Fitting a nanobody to a bacterial Pleckstrin homology domain

The surface this nanobody covers is made of a helix near the target's C-terminus, a strand and loop near its N-terminus, and a short helical turn beside them. It mixes alanines and larger hydrophobic residues with a few acidic and polar ones. The target is a Pleckstrin homology domain-containing protein from the bacterium Rhodoluna. Every structure here is a model, and every verdict on binding is a prediction drawn from the modeled interface, with nothing measured.

Target sequence: MAQIELTQTHMLIKLTRGEKIFGLHGDFKIPAALIRGAEVADKDVWKTFGLRLPGTSIPTLLAYGSYLRFGKTGGWTFALWRSNQPAITLTLATSATQRYKRLVISTDNAQALADEINDALVAC

Starting nanobody: EVQLVESGGGLVQAGESLRLSCAASGSSSSPSYWGWYRQPPGKQREGVAAIWLATFIRYAESVKGRFAISKANAKNTVYLQMNSLRPEDTAVYYCKVSYNFVPYWGQGTQVTVSS

Predicted complex (target, then binder):
Amino acid sequence: MAQIELTQTHMLIKLTRGEKIFGLHGDFKIPAALIRGAEVADKDVWKTFGLRLPGTSIPTLLAYGSYLRFGKTGGWTFALWRSNQPAITLTLATSATQRYKRLVISTDNAQALADEINDALVAC
Amino acid sequence: EVQLVESGGGLVQAGESLRLSCAASGSSSSPSYWGWYRQPPGKQREGVAAIWLATFIRYAESVKGRFAISKANAKNTVYLQMNSLRPEDTAVYYCKVSYNFVPYWGQGTQVTVSS
Repeated sequence: MAQIELTQTHMLIKLTRGEKIFGLHGDFKIPAALIRGAEVADKDVWKTFGLRLPGTSIPTLLAYGSYLRFGKTGGWTFALWRSNQPAITLTLATSATQRYKRLVISTDNAQALADEINDALVAC
Repeated sequence: EVQLVESGGGLVQAGESLRLSCAASGSSSSPSYWGWYRQPPGKQREGVAAIWLATFIRYAESVKGRFAISKANAKNTVYLQMNSLRPEDTAVYYCKVSYNFVPYWGQGTQVTVSS
């Protein structure tokens, strides 16, 4: 399973070897300043991913790879999602070196991570 | 194990300042999250200020420019400097720390701001 770790300035998302191969992406190193929100993903979140680029998916069961949505609310999504596990949806700002607006990552600690990130964002 | 000791609360006049402290003990690792929350009388607990990781500092809109959060890693302590206090800042103030996604809460300290 992907491992989500916190350093002093970044969130690291460490993919397994298989996840890198089937998702066609390496690990993520995300500055805390780029994180805009987090929530536990709905079990139907895969329906929102959009156009699939090269990657691996089995409809309703798993989605590994990059997806592109068009329109005003569109942008790039990276999914590392399995239907039988909890997932976190991370909303990100983009930069010159980081194109994804959204990451959807299956993880056992989705609720705890979402809670910590939302507390850190103290936007309300 | 992990224990949080809050201090620095009390009764002050509007416009005055207080500094809250929260000392953490009982863990060999550094927290990923330091936060201050408050619960005004008859209301739900709300976030006030947070340090996430080493550099990400956020404030509730109602306290921006008046409150400052800081930490002293050598003392494993987080501070909340509260300036220009208003009666609506009256609340029980809690600190919260997280060690690798596991949250811990302090017992709370009362801050009362009289007009």

Residues are numbered sequentially along each chain, without an antibody numbering scheme. At the start, the nanobody's W52 in CDR2 lies among the target's L6, I35, I117 and A120 and hydrogen bonds to its E116, with CDR1 and CDR3 contacts alongside. Each candidate is built on the current lead, the best design so far, and compared with it.

The first candidate carries A54N in CDR2, where alanine rests against the target's Q8 and shares a backbone hydrogen bond with it. The predicted effect is positive, and this becomes the current lead. Asparagine makes the same contacts, so they do not explain the gain. Elsewhere, the binder's T55 settles onto the target's A32 and A33, and its K71 bonds to Q8, while its Y37 loses a hydrogen bond to D119. The benefit may come from this resettling.

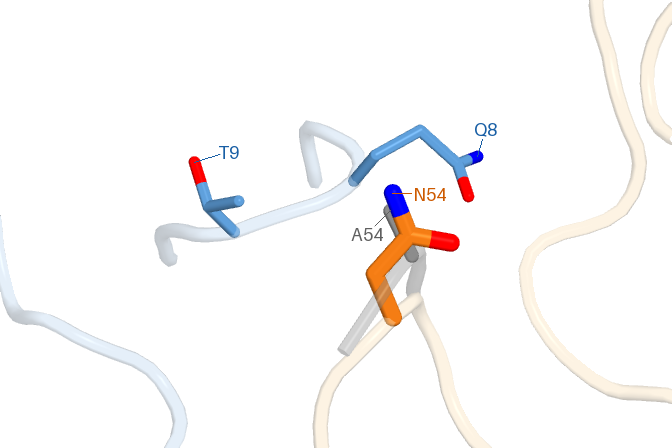
A54N beside the target's Q8 and T9, with the old side chain gray, the new one orange and target residues blue. Throughout, dashed lines are the polar contacts of just the one model drawn; the discussion ignores those that don't recur across predictions.

Y33Q changes a CDR1 tyrosine that lies across E116, D119 and A120 on the target's helix. Here the predicted effect is strongly negative. The model cannot place the variant reliably, leaving no contacts to show whether the missing ring or the added amide is responsible.

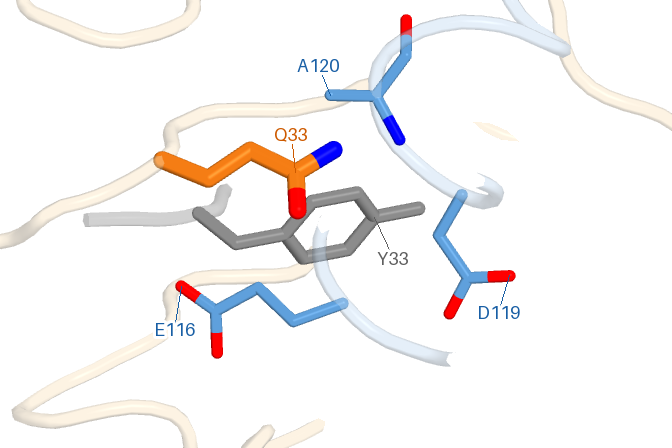
Y33Q with the target's E116, D119 and A120.

Next comes R58Y in CDR2, replacing an arginine that hydrogen bonds to the backbone of the target's L121. Its predicted effect is sharply negative, with no dependable binding position. A stiff ring may be unable to reach the backbone as a long, flexible arginine does.

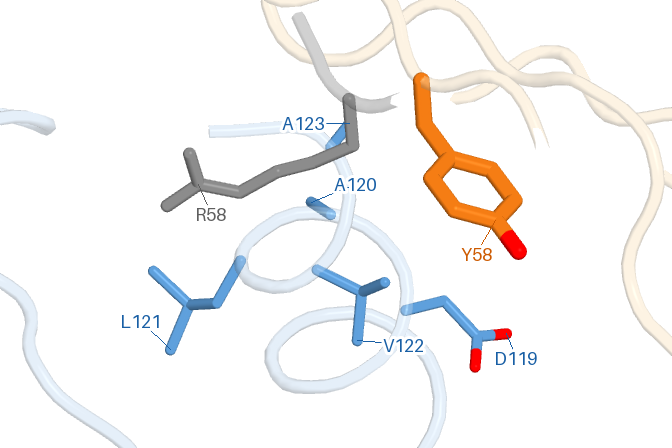
R58Y near the target's D119, A120, L121, V122 and A123.

R58V swaps the same arginine, still bonded to L121, for a small branched side chain. The predicted effect is again heavily negative and the placement uncertain. Both replacements give up length and positive charge, either of which could matter near the target's C-terminus. The current lead keeps R58.

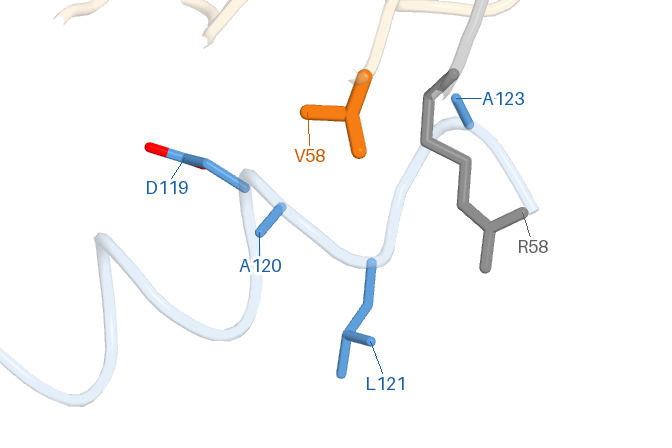
R58V near the target's D119, A120, L121 and A123.

In L53T, the mutation falls on a CDR2 leucine that touches the target's L6 and Q8. This has a large negative predicted effect, and no trustworthy complex emerges. Threonine is shorter and more polar, so it probably covers L6 less well.

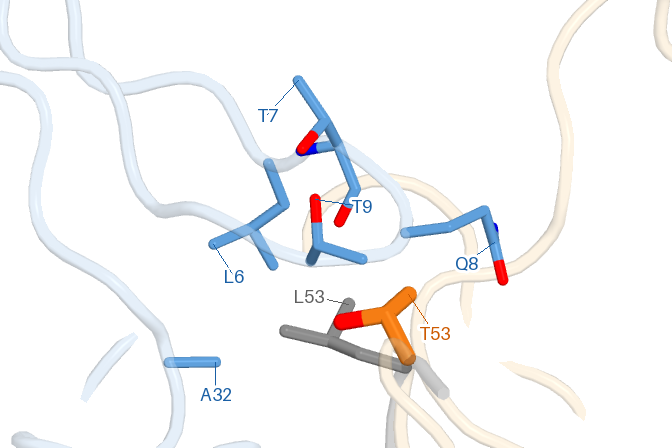
L53T overlaid on the earlier complex, with the target's L6, T7, Q8, T9 and A32.

Y33E returns to the tyrosine lying on the target's E116, D119 and A120. The predicted effect is positive, making this the current lead. Glutamate holds no lasting contact with the target. The binder's S30 now meets Q8 and its L53 moves from Q8 to T9 and A32, while its S32 and W52 each lose a contact with E116. A ring is evidently optional in this model, but the contacts do not explain why an acid beside an acidic helix fares so much better than glutamine.

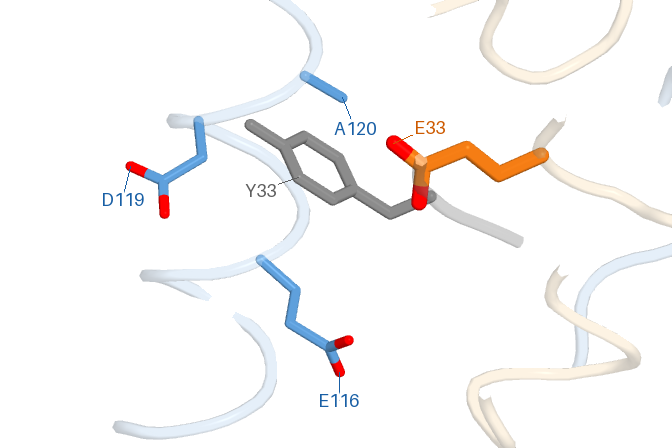
Y33E with the target's E116, D119 and A120.

A50H enlarges an alanine at the start of CDR2 that has no consistent contact with the target. The predicted effect is very negative, and the model finds no convincing arrangement. Histidine may be hard to accommodate among these neighbors, though no contacts confirm that.

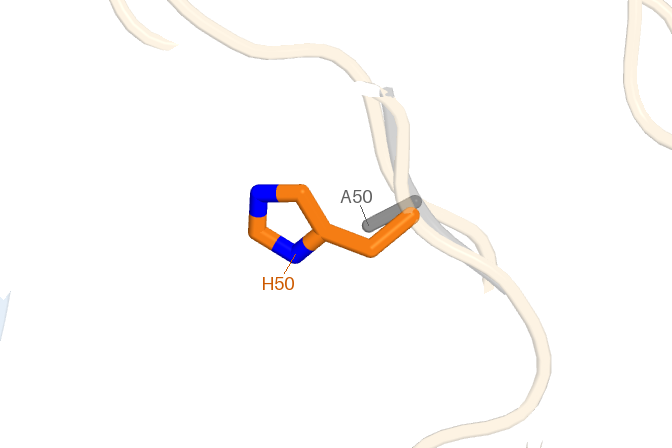
A50H overlaid on the earlier complex, with no target residue close enough to draw.

With F101G, CDR3 loses a phenylalanine that sits against the target's E5, L6, L113 and E116. A strongly negative predicted effect follows, without a reliable complex. In this background, the ring probably supplies hydrophobic coverage that nothing else replaces.

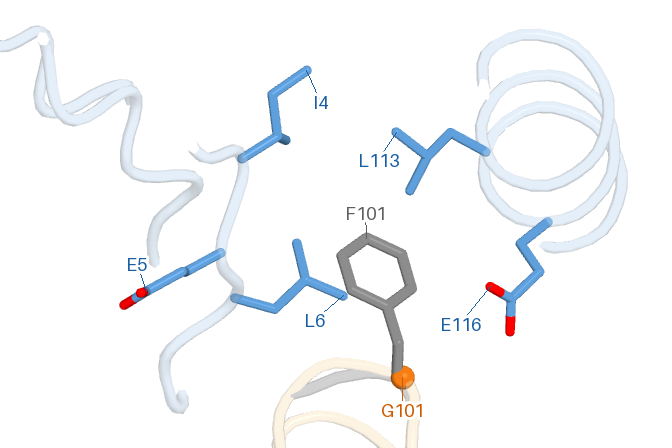
F101G overlaid on the earlier complex, with the target's I4, E5, L6, L113 and E116.

The next candidate combines L53Y, N54Q and I57L in CDR2. The leucine touches the target's L6, T9 and A32, the asparagine touches T9 and bonds backbone to backbone with Q8, and the isoleucine only grazes C124. Together their predicted effect is severely negative, and the binder has no settled position. Larger side chains might crowd the target's loop, but no single mutation can be blamed.

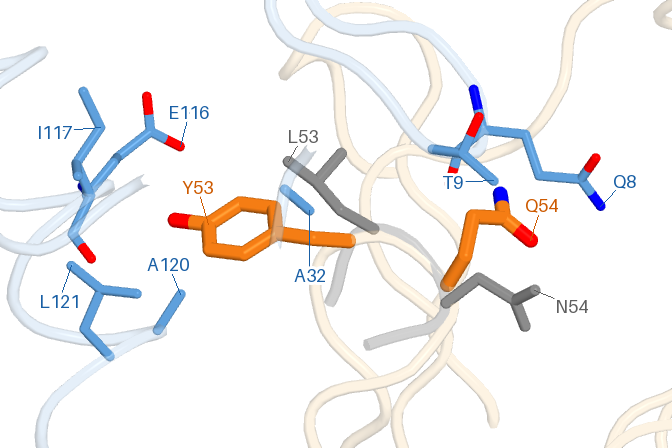
L53Y and N54Q overlaid on the earlier complex, with the target's Q8, T9, A32, E116, I117, A120 and L121.

N54I alters only that asparagine, with its backbone bond to Q8 and its contact with T9. The predicted effect is negative by a wide margin, again with an uncertain placement. Isoleucine branches close to the backbone and may disfavor a loop shape that alanine and asparagine both allow.

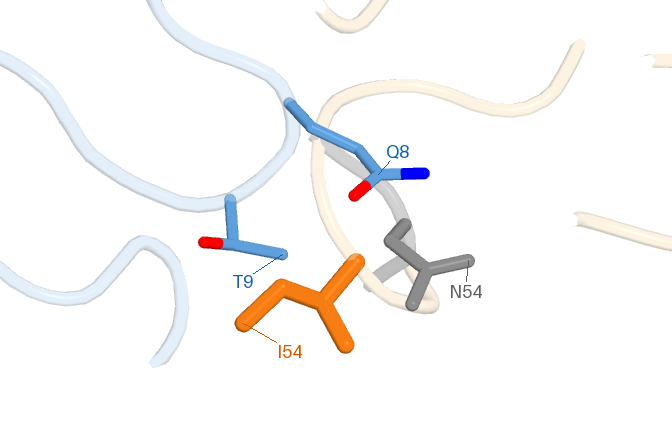
N54I overlaid on the earlier complex, with the target's Q8 and T9.

E33F, A50H and F101G then arrive together, one in each CDR. The glutamate and alanine have no stable target contacts, while F101 covers the target's E5, L6, L113 and E116. The predicted effect is positive, and all three pass into the current lead. The binder's F33 lies on E116 and A120, H50 touches A120 and hydrogen bonds to its backbone, and the backbone of G101 bonds to E116. Its S32 and W52 also regain their contacts with E116, although a few others, including S30 with Q8, disappear.

Two of these mutations were strongly unfavorable alone, so their value depends on their surroundings. Perhaps removing one ring while adding two lets the binder sit differently against the helix. This comparison cannot divide the credit.

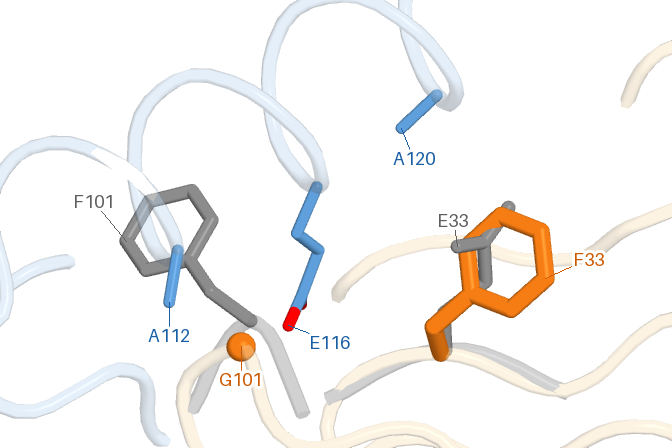
F101G and E33F with the target's A112, E116 and A120, showing the old binder overlaid on the new complex.

Another candidate groups S32Y, F33N and N54Q. The binder's S32 touches the target's L6 and hydrogen bonds to E116, F33 rests on E116 and A120, and N54 bonds to the backbone of Q8. The combined predicted effect is deeply negative, and the model offers no credible fit. Crowding at the serine's site and lost coverage of the helix are both plausible, but the mutations cannot be separated.

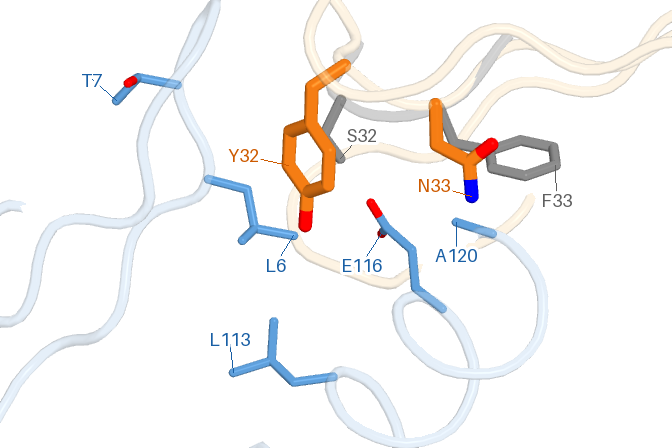
S32Y and F33N overlaid on the earlier complex, with the target's L6, T7, L113, E116 and A120.

S32T adds a methyl group to that serine, between the target's L6 and E116. The predicted effect is neutral, so the current lead stands. Threonine keeps both interactions, probably because it retains the hydroxyl. Nearby contacts trade off: the binder's P31 and L53 pick up Q8 and its F33 reaches D119, while L53 leaves L6 and A32 and N54 loses its bond to Q8.

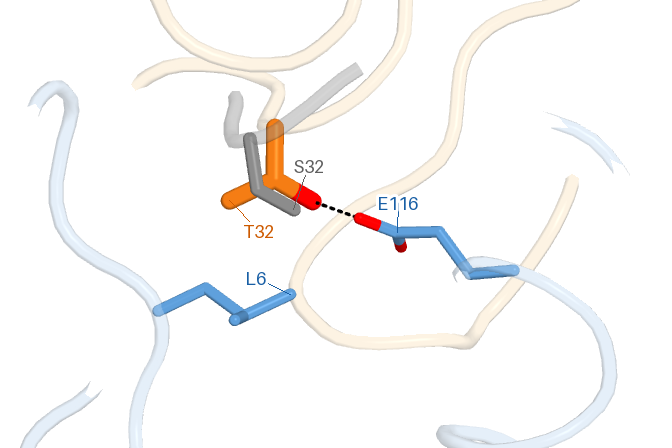
S32T with the target's L6 and E116.

T55D puts a charge in CDR2 where threonine rests on the target's A32 and A33. For this candidate the predicted effect is strongly negative, with no reliable placement. Alanine side chains offer a carboxylate no partner, so shedding water to sit against them is likely costly.

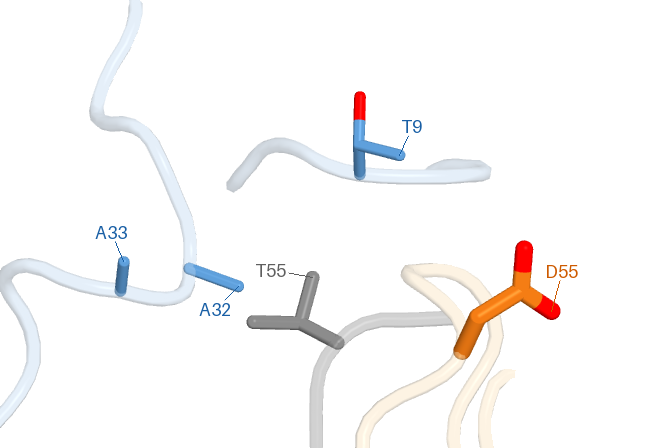
T55D overlaid on the earlier complex, with the target's T9, A32 and A33.

H50A reverts the histidine that touches the target's A120 and bonds to its backbone. The predicted effect is large and negative. Alanine makes no lasting target contact, and gains elsewhere, such as the binder's F33 on D119 and R58 on V122, do not compensate. This isolates H50 as important alongside F33 and G101, probably through its hold on A120.

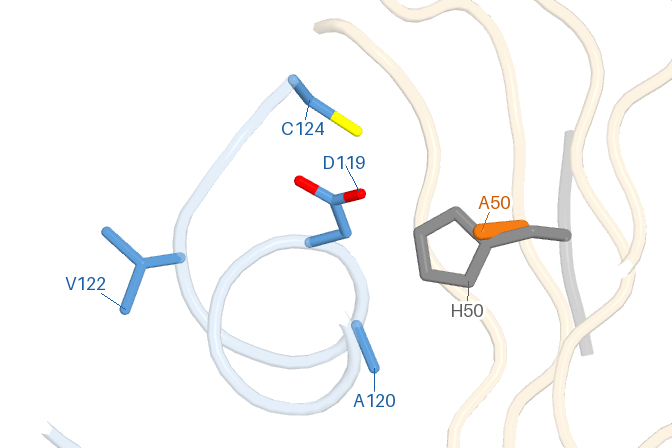
H50A near the target's D119, A120, V122 and C124.

F33Y adds a hydroxyl to the binder's ring on the target's E116 and A120. The predicted effect is negligible, and F33 stays. Tyrosine touches the same residues, suggesting that the ring does the work in this background.

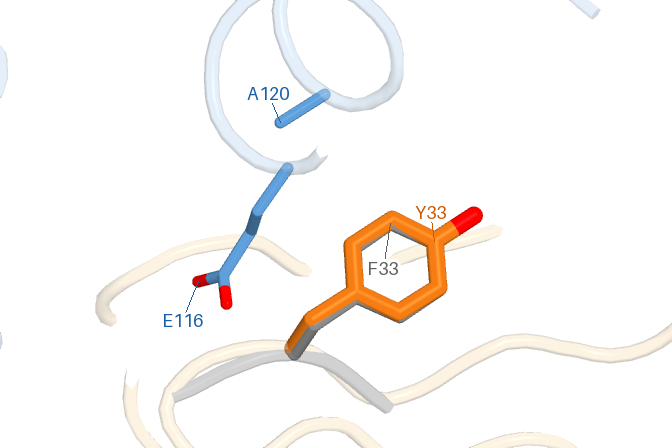
F33Y with the target's E116 and A120.

The best design overall differs from the start by Y33F, A50H, A54N and F101G. Its predicted binding is far better, and its interface is modeled with confidence.

Final nanobody: EVQLVESGGGLVQAGESLRLSCAASGSSSSPSFWGWYRQPPGKQREGVAHIWLNTFIRYAESVKGRFAISKANAKNTVYLQMNSLRPEDTAVYYCKVSYNGVPYWGQGTQVTVSS

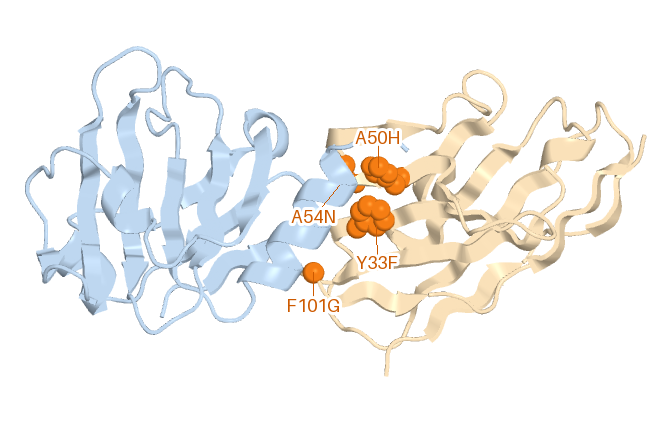
The final complex, with the target pale blue, the binder pale orange and side chains that differ from the start as orange spheres.

The predictions favor a binder centered on the target's E116 and A120. E116 takes hydrogen bonds from the binder's W52, the G101 backbone and a small hydroxyl side chain at 32, either serine or threonine. A120 is covered by W52, H50 and phenylalanine or tyrosine at binder position 33. W52 also reaches the target's I35, I117 and L121, and F56 adds hydrophobic coverage, though neither was mutated. In CDR3, N100 bonds to the backbone of the target's I4 and L6.

Around this center, the models prefer leucine at binder position 53 against the target's L6, asparagine at 54 by Q8, uncharged threonine at 55 over the alanine pair, and arginine at 58 near the C-terminus. They disfavor threonine at 53, isoleucine at 54, aspartate at 55, and tyrosine or valine at 58. Glutamine at 33 also fares badly, for unclear reasons. Above all, the predictions favor H50 and G101 together with an aromatic residue at 33, and warn against introducing either one alone.